# Side-chain swaps in a nanobody against a stress-response A/B barrel protein

The surface this nanobody covers is mostly helical: an acidic stretch early in the target's chain and a mixed polar and nonpolar stretch near its end. The target is a stress-response A/B barrel domain-containing protein. Every structure and outcome here is computed, and nothing is measured.

Target sequence: MSANLSASLRHVVLFAFKDAAGADEIDAIASDFATLKNAIPAVAGFEWGTNVSPEGLNQGFTHCFTLSFRSVEDRDAYLVHPEHQRFVSTLGGLLEKSLVIDYWAQEE

Starting nanobody: QVQLVESGGGLVRTGGSLRLSCAASGSISEDTAMKWYRQAPGLQREWIATIGYEDLVRYASSVEGRFTGSRENEETVYLYLNNLEPEDTAVYYCEVFIPEENEDYWGQGTQVTVSS

Folding the sequences together gives this model.
Amino acid sequence: MSANLSASLRHVVLFAFKDAAGADEIDAIASDFATLKNAIPAVAGFEWGTNVSPEGLNQGFTHCFTLSFRSVEDRDAYLVHPEHQRFVSTLGGLLEKSLVIDYWAQEE
Amino acid sequence: QVQLVESGGGLVRTGGSLRLSCAASGSISEDTAMKWYRQAPGLQREWIATIGYEDLVRYASSVEGRFTGSRENEETVYLYLNNLEPEDTAVYYCEVFIPEENEDYWGQGTQVTVSS
Repeated sequence: MSANLSASLRHVVLFAFKDAAGADEIDAIASDFATLKNAIPAVAGFEWGTNVSPEGLNQGFTHCFTLSFRSVEDRDAYLVHPEHQRFVSTLGGLLEKSLVIDYWAQEE
Repeated sequence: QVQLVESGGGLVRTGGSLRLSCAASGSISEDTAMKWYRQAPGLQREWIATIGYEDLVRYASSVEGRFTGSRENEETVYLYLNNLEPEDTAVYYCEVFIPEENEDYWGQGTQVTVSS
């Protein structure tokens, strides 16, 4: 039994930004996303990074954020939380596209 | 639908100050971030500041320390422009994104001109 089983619901978010989105604004968005882990109790884990894959298969996605939740109820509470809504409002005209996958982590 | 109206632009001398305001109407809440951008002639639109909940404000590096954003209420934000220089000459716009509508709304802009 590992601690990962208690927070094994992953919420993975990939962002591709429009060419017009400036580096300062993109950095501010990543910092704002990172604050949600402290502002929203439902978030059990959080990490992020930028693409370093050499294969050229990232399809324009440059930023990846991975959140962990203990339950579907916690993930749902996160999605409707006022702090999450404020963050989403900052993304608007900057995203070319986003990709979101939720899954239960599999361990060996 | 949201409508945005900027005001407070004008002509000022180098070193001067202005207060810009943006008033929103329609379905907007204090959870909705309001942003400031500017566009100088011949340049791309530049992000200046994001004004969020509880006076959380982010600034572009080009204006940090000189510009100050604040939020009066869910519908009104200000941008205080201090120590203005000629390179700050631009049309200043406010913007909101409404996630429920998947829509960006922009004001008409207010002109700021800084003379040397």

Numbering runs sequentially along each chain, without an antibody scheme. Residues are the nanobody's unless marked as the target's. Each round is compared with the parent, the best design so far.

At the start, framework residues cover the acidic stretch. Tyr37 hydrogen-bonds to target Glu25, Ser61 to target Asp24, and Trp47 lies against target Asp24, Glu25 and Ala28. The CDRs mainly address the later stretch.

## Round 1: Thr32Asp and Phe97Met

Thr32 in CDR1 grazes target Ser89, while Phe97 in CDR3 rests on target Ser89 and Gly92. The variant's predicted interaction is far weaker than the parent's, and no reliable pose emerges. A flexible methionine may cover that surface poorly, or the new charge may be unwelcome. The parent stays.

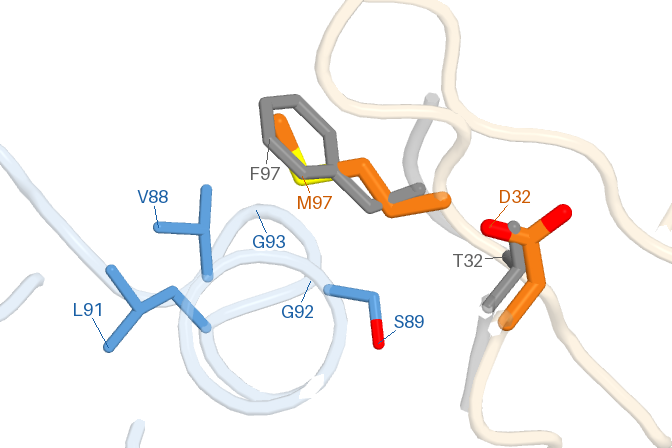
Thr32Asp and Phe97Met near target Ser89 and Gly92, with old side chains gray, new ones orange and target residues blue. Here and below, any dashes link polar atoms that lie close in one sampled model; the description keeps to bonds found in a majority of the models.

## Round 2: Gly52Ala and Leu56Thr

Neither of these CDR2 residues keeps a steady contact with the target. The variant is predicted to bind better, and it becomes the parent. Ala52 now leans on target Arg86, while Thr56 makes no lasting contact. The added methyl may fill a small gap, though the two swaps share the credit.

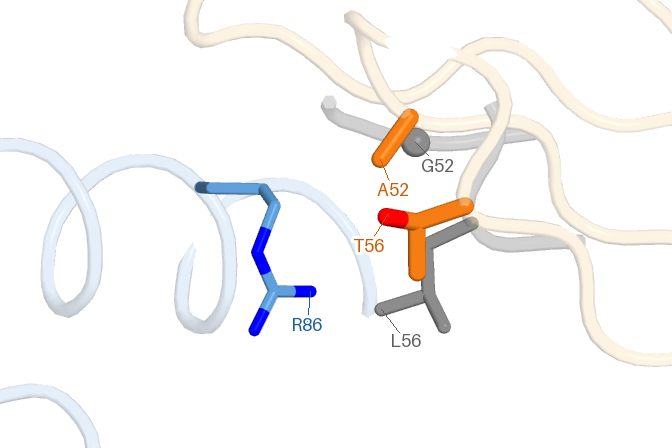
Gly52Ala and Leu56Thr with target Arg86.

## Round 3: Lys35Arg and Thr50Leu

Lys35 in CDR1 forms a salt bridge with target Glu25, hydrogen-bonds to the backbone of target Thr90 and packs against that residue. Thr50 in CDR2 only brushes the same threonine. With these swaps, predicted affinity falls sharply, so both are dropped.

Arg35 keeps the polar links, but Leu50 takes over the packing. Ala33 loses its backbone hydrogen bond to target Ser89, and Glu54 approaches the like-charged target Glu83. Two bulkier residues may crowd the interface.

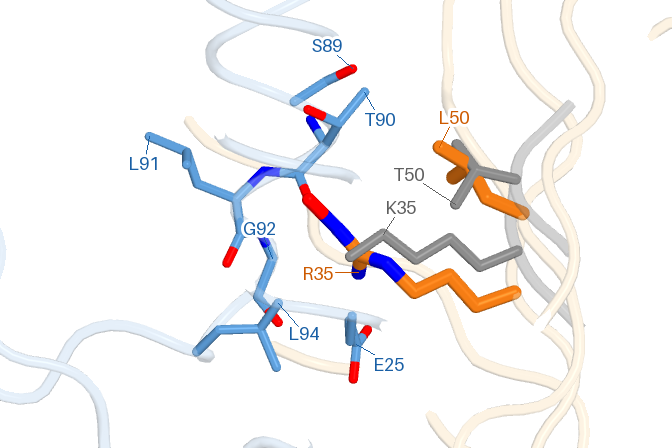
Lys35Arg and Thr50Leu near target Glu25 and Thr90.

## Round 4: Asp31Glu and Phe97Leu

Asp31 in CDR1 sits against target Pro82, and Phe97 covers target Ser89 and Gly92. Placed in the parent, these swaps shift predicted binding very unfavorably and are discarded. Glu31 adds contact with target Arg86 and Leu97 keeps the ring's partners, though Arg58 packs less on target Asp32. The contacts hardly explain so large a loss.

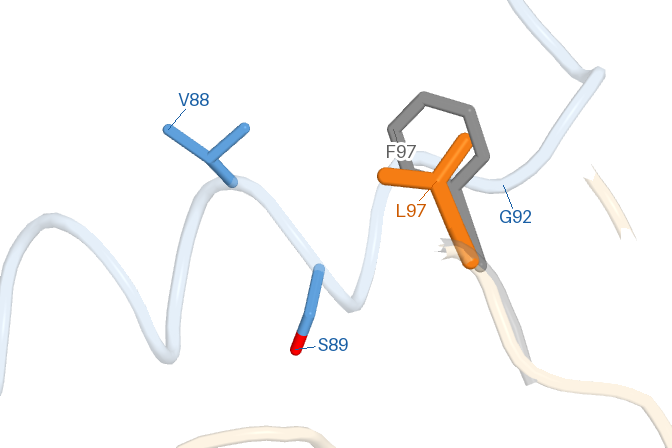
Phe97Leu beside target Val88, Ser89 and Gly92.

## Round 5: Ala33Val, Arg58Tyr and Phe97Leu

Ala33 in CDR1 hydrogen-bonds through its backbone to target Ser89, which Phe97 also touches. Arg58 in CDR2 lies against target Ser31 and forms a salt bridge with target Asp32. The variant is expected to associate far less readily than the parent, which stays. The model finds no dependable pose. Tyrosine cannot make that salt bridge, but any of the swaps could be responsible.

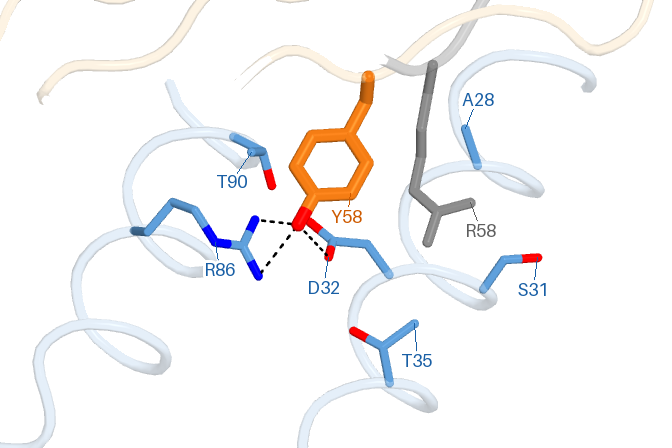
Arg58Tyr near target Ser31, Asp32 and Arg86.

## Round 6: Ala33Val, Ala52Thr and Asp104His

Ala33 bonds to target Ser89, Ala52 touches target Arg86, and Asp104 in CDR3 hydrogen-bonds to the backbone of target Gly93. The prediction flags an affinity loss, so the parent remains.

Each new residue keeps its predecessor's partner, although Val33 now packs instead of hydrogen bonding. The pose shifts and Lys35 lets go of target Thr90. Branched side chains at 33 and 52 may be nudging the nanobody out of place.

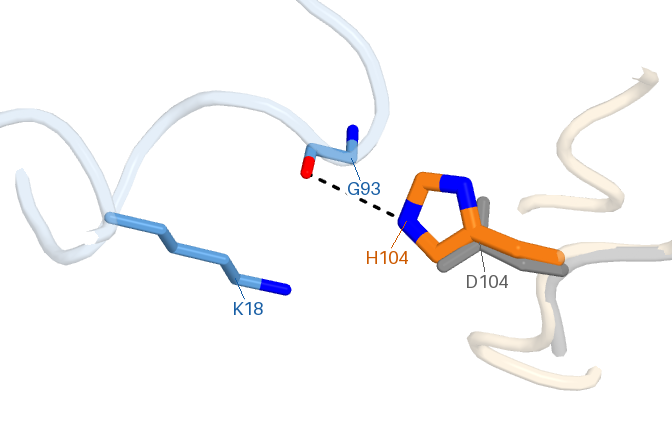
Asp104His near target Lys18 and Gly93, with the old binder overlaid on the new pose.

## Round 7: Ala33Glu and Phe97Thr

Ala33 and Phe97 both meet target Ser89, and the ring extends to target Gly92. The modelled interaction loses a great deal of strength, and the pair is rejected. With no trustworthy pose, I can only infer that a charge at 33, a much smaller residue at 97, or both suit this patch badly.

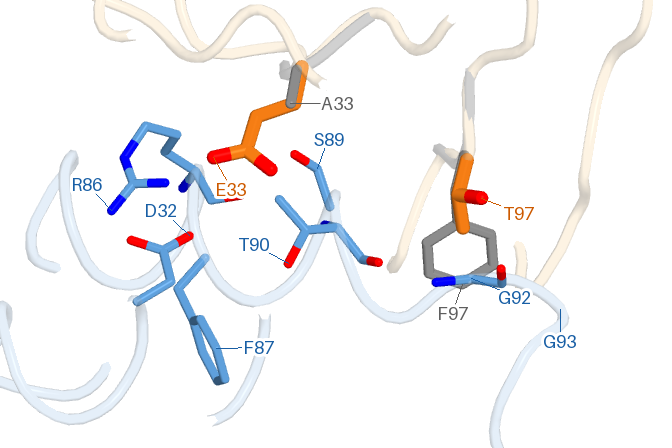
Ala33Glu and Phe97Thr overlaid on the parent's pose, near target Arg86, Ser89 and Gly92.

## Round 8: Thr32Ile and Pro99Gln

Thr32 skims target Ser89, and Pro99 in CDR3 rests on target Val88 and Ser89. The variant is expected to bind about equally well, so the parent is kept. Ile32 has no steady partner and Gln99 just reaches target Val88. New packing by Ala33 and Thr50 on target Thr90 may offset the lost contacts.

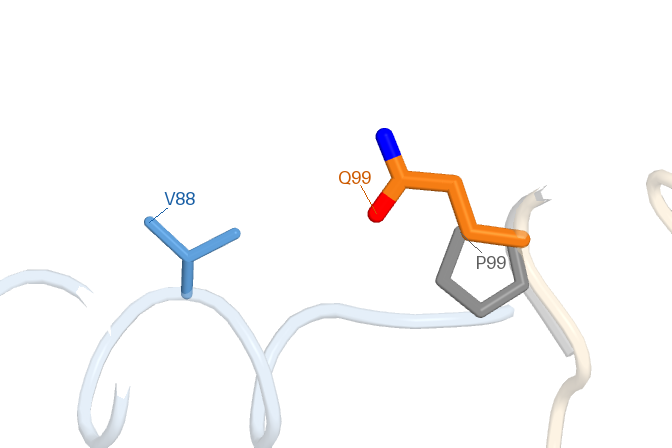
Pro99Gln beside target Val88, with the old binder overlaid on the new pose.

## Round 9: Asp31Ser and Asp104Glu

Asp31 touches target Pro82, and Asp104 bonds to the backbone of target Gly93. With these swaps, predicted affinity stays about put, and so does the parent. Both new residues make only glancing contacts, and Arg58 loses its salt bridge to target Asp32 while gaining contact with target Ala28. None of the lost interactions looks essential.

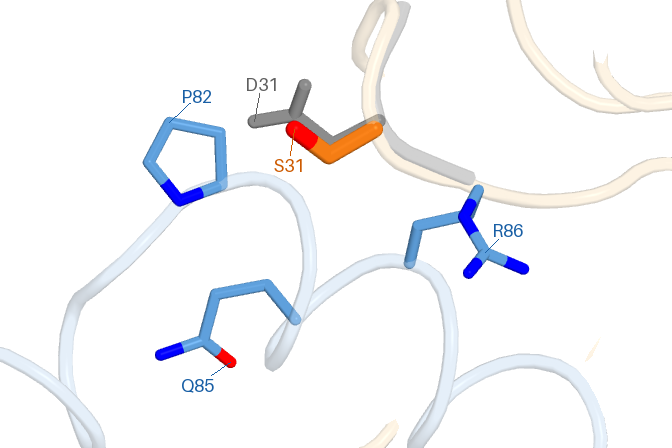
Asp31Ser near target Pro82, Gln85 and Arg86.

## Round 10: Thr50Leu and Phe97Leu

Thr50 lightly touches target Thr90, and Phe97 lies over target Ser89 and Gly92. In the parent, the two leucines shift predicted binding far downward and are not kept. No convincing pose forms. Each has already appeared in a variant predicted to be much weaker, so extra bulk at 50 and loss of the ring both remain suspects.

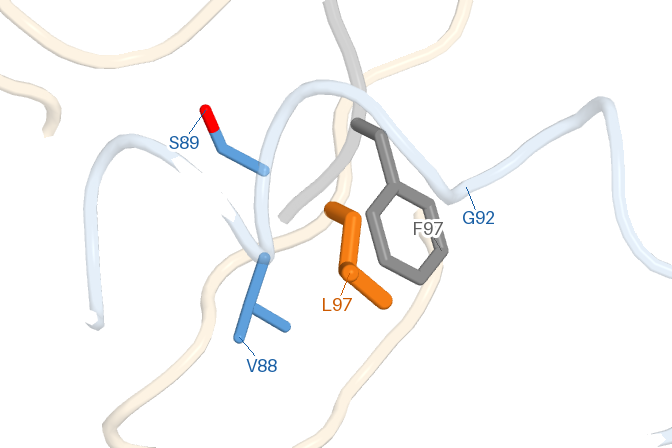
Phe97Leu with target Val88, Ser89 and Gly92.

## Round 11: Asp31Glu, Lys35Val and Pro99Lys

Asp31 meets target Pro82, Lys35 links target Glu25 and Thr90, and Pro99 covers target Val88 and Ser89. This variant is predicted to associate less readily, leaving the parent in place.

Glu31 gains a backbone hydrogen bond to target Ser89, but Val35 scarcely reaches target Glu25 and Lys99 has no stable contact. Losing lysine's reach and charge at 35 is a plausible cost.

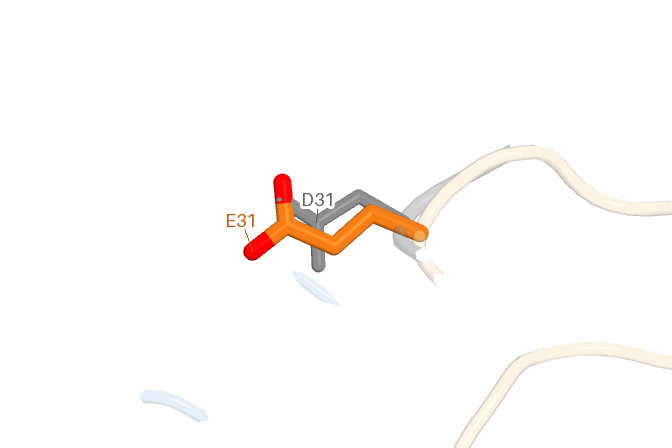
Asp31Glu with the old binder overlaid on the new pose and no target residue near enough to draw.

## Round 12: Asp31Ser, Ala33Val and Phe97Gly

Asp31 contacts target Pro82, Ala33 bonds to target Ser89, and Phe97 spans target Ser89 and Gly92. The prediction flags a large affinity loss, and nothing carries forward.

Ser31 moves to target Gln85, and Val33 keeps the backbone bond while touching target Arg86, Ser89 and Thr90. Gly97 makes almost no contact. Since Asp31Ser appeared in a neutral variant, I suspect the missing ring, the valine or both.

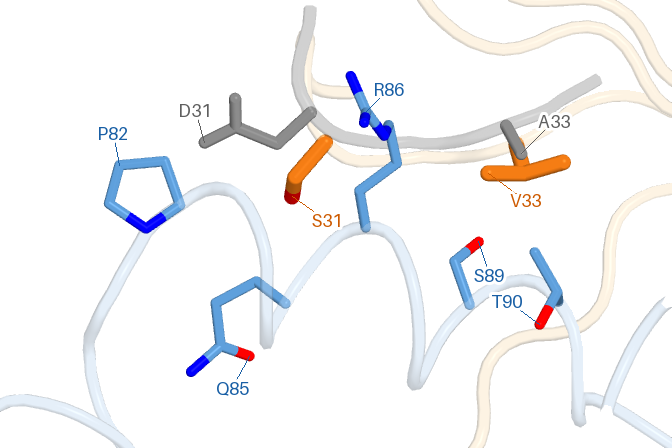
Asp31Ser and Ala33Val along target Pro82, Gln85, Arg86, Ser89 and Thr90.

## Round 13: Ala33Leu, Arg58Lys and Phe97Pro

Ala33 and Phe97 share target Ser89, while Arg58 pairs with target Asp32. The computed interaction is far weaker than the parent's, so the set is dropped. No pose is credible. Lysine preserves the charge, making bulk at 33 or a backbone-constraining proline at 97 the likelier cause.

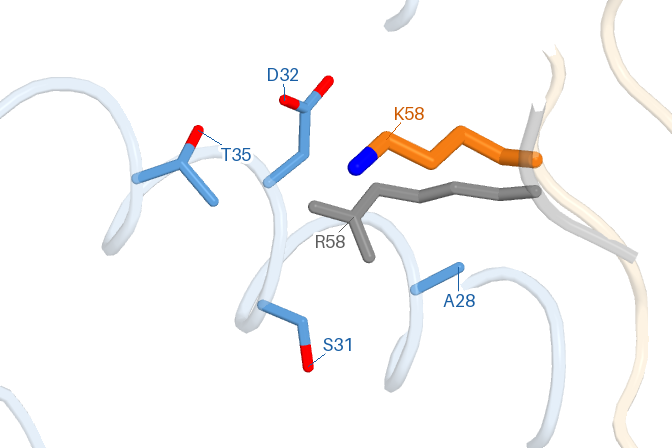
Arg58Lys near target Ala28, Ser31 and Asp32.

## Round 14: Asp31Asn and Lys35Gln

Asp31 rests on target Pro82, and Lys35 joins target Glu25 to Thr90. The variant is predicted to bind worse, and the parent stands. Asn31 adds hydrogen bonds to target Gln85 and the backbone of target Arg86. Gln35 keeps the bond to target Thr90 but loses the packing and the salt bridge, which seems to outweigh those additions.

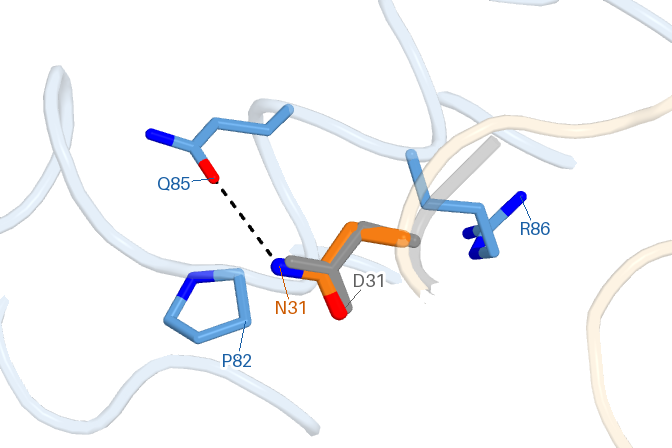
Asp31Asn beside target Pro82, Gln85 and Arg86.

## Round 15: Thr32Leu and Tyr53Thr

Thr32 grazes target Ser89. Tyr53 in CDR2 touched target Arg86 at the start but has no steady contact in this parent. With these swaps, affinity is expected to increase, and the variant becomes the parent.

Leu32 packs against target Gln85 and Ser89, and Thr53 brushes target Arg86. Asp31 gains a salt bridge and a backbone hydrogen bond to that arginine, while Asp104 releases target Gly93. Leucine's longer reach may help, as may removing the bulky tyrosine.

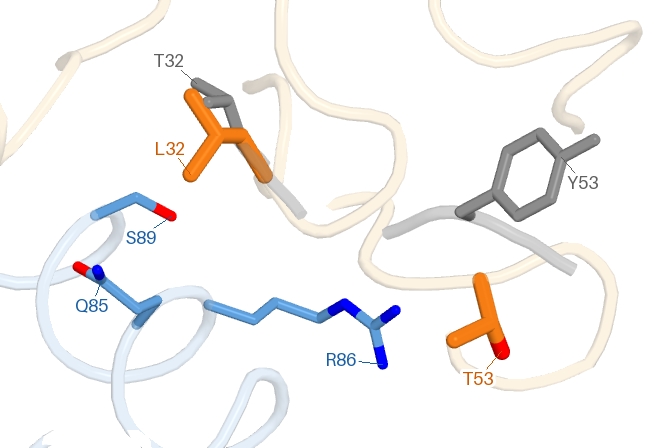
Thr32Leu and Tyr53Thr near target Gln85, Arg86 and Ser89.

## Round 16: Glu54Gly and Arg58Lys

Glu54 in CDR2 has no regular partner, while Arg58 touches target Ala28 and forms a salt bridge with target Asp32. Placed in the new parent, the swaps shift predicted binding unfavorably, so it stays unchanged.

Gly54 makes no steady contact. Lys58 keeps the salt bridge but sits near the positive target Arg86, and Asp31 loses its links to that arginine. Either change could contribute to the loss.

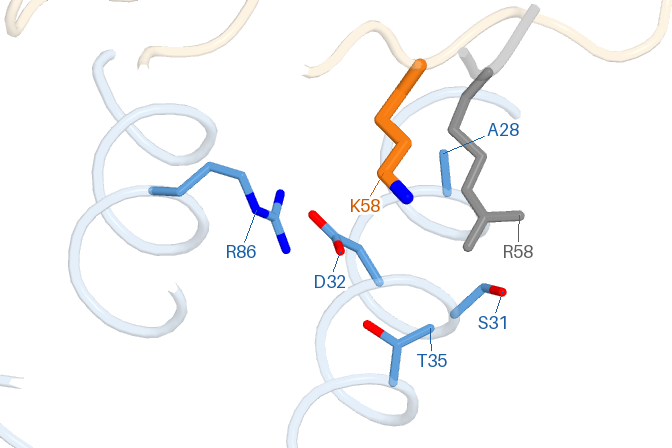
Arg58Lys near target Ala28, Asp32 and Arg86.

## Round 17: Asp31Ile, Glu54Gly and Arg58Lys

The same pair returns with a swap at Asp31, which in the parent touches target Pro82 and bonds to target Arg86. This variant is predicted to associate more readily than the parent and replaces it.

Only Asp31Ile separates it from round 16, so that swap makes the difference in this background. Yet Ile31 has no steady contact, and Gly54 and Lys58 merely skim target Glu83 and Asp32, respectively. The effect may be indirect, since Leu32 now packs on target Arg86 and Ala33 on target Ser89.

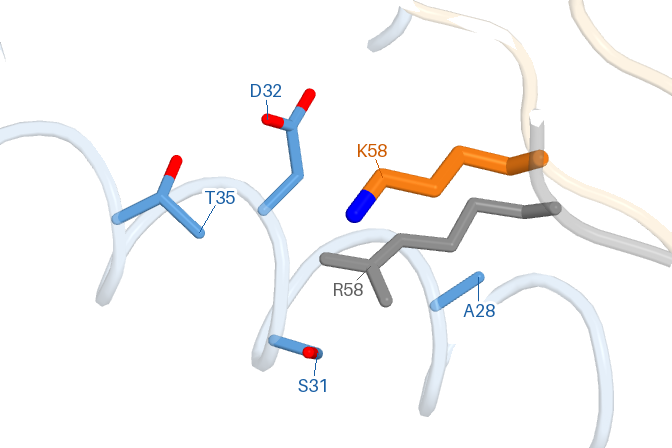
Arg58Lys beside target Ala28, Ser31 and Asp32.

## Round 18: Ala33Thr and Ala52Val

Ala33 now rests on target Ser89, and Ala52 on target Arg86. The prediction flags a large affinity loss, so both alanines stay.

Thr33 hydrogen-bonds to target Ser89 and reaches target Thr90, and Val52 still touches target Arg86. However, Leu32 and Thr56 stop packing on that arginine, and Thr50 leaves target Thr90. The larger side chains may be holding their neighbors off the surface.

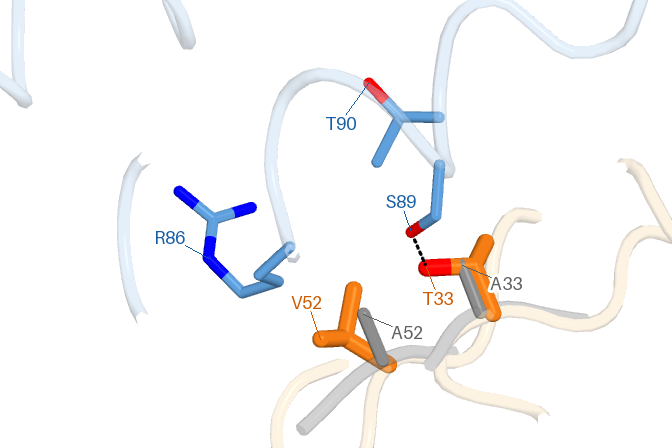
Ala33Thr and Ala52Val near target Arg86, Ser89 and Thr90.

## Round 19: Lys35His, Phe97Tyr and Pro99Leu

Lys35 links target Glu25 and Thr90, Phe97 now lies on target Gly92 and Gly93, and Pro99 covers target Val88 and Ser89. The predicted interaction loses much of the parent's strength, and the swaps are dropped.

His35 touches target Thr90 and bonds to the backbone of target Ser89, but the salt bridge is gone. Tyr97 keeps only target Gly92, and Leu99 only target Val88. Lost charge pairing and thinner packing probably combine.

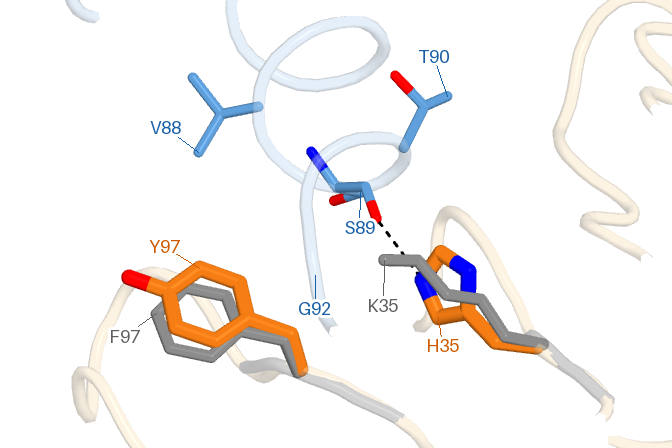
Lys35His and Phe97Tyr near target Ser89, Thr90 and Gly92, with the old binder overlaid on the new pose.

## The final design and what the target favors

The best design comes from round 17 and carries Asp31Ile, Thr32Leu, Gly52Ala, Tyr53Thr, Glu54Gly, Leu56Thr and Arg58Lys. It is predicted to bind far better than the start, with a confidently modelled interface.

Final nanobody: QVQLVESGGGLVRTGGSLRLSCAASGSISEILAMKWYRQAPGLQREWIATIATGDTVKYASSVEGRFTGSRENEETVYLYLNNLEPEDTAVYYCEVFIPEENEDYWGQGTQVTVSS

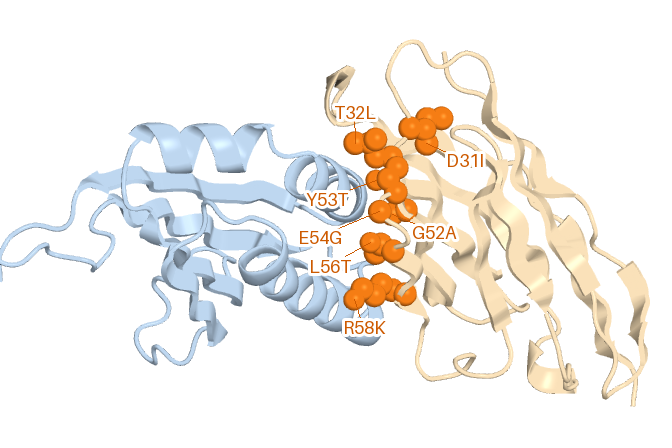
The final complex, with the target pale blue, the nanobody pale orange and the changed side chains as orange spheres.

The predictions favor lysine at 35, long and charged enough to link target Glu25 and Thr90, and phenylalanine at 97, whose flat ring suits the exposed backbone at target Gly92 and Gly93. Every variant replacing Lys35 loses ground, and every one replacing Phe97 loses heavily, though neither is swapped alone. Tyr37, Trp47 and Ser61 hold the acidic stretch in the final model but are never varied.

Around target Gln85 to Thr90, the predictions favor close packing by Leu32, small Ala33 and Ala52, and compact Thr50, with Thr56 hydrogen bonding to target Arg86. Positions 31, 99 and 104 look more forgiving, and the salt bridge from 58 appears dispensable. On these predictions, avoid enlarging 33, 50 or 52, and do not trade Lys35 or Phe97 for extra contacts elsewhere.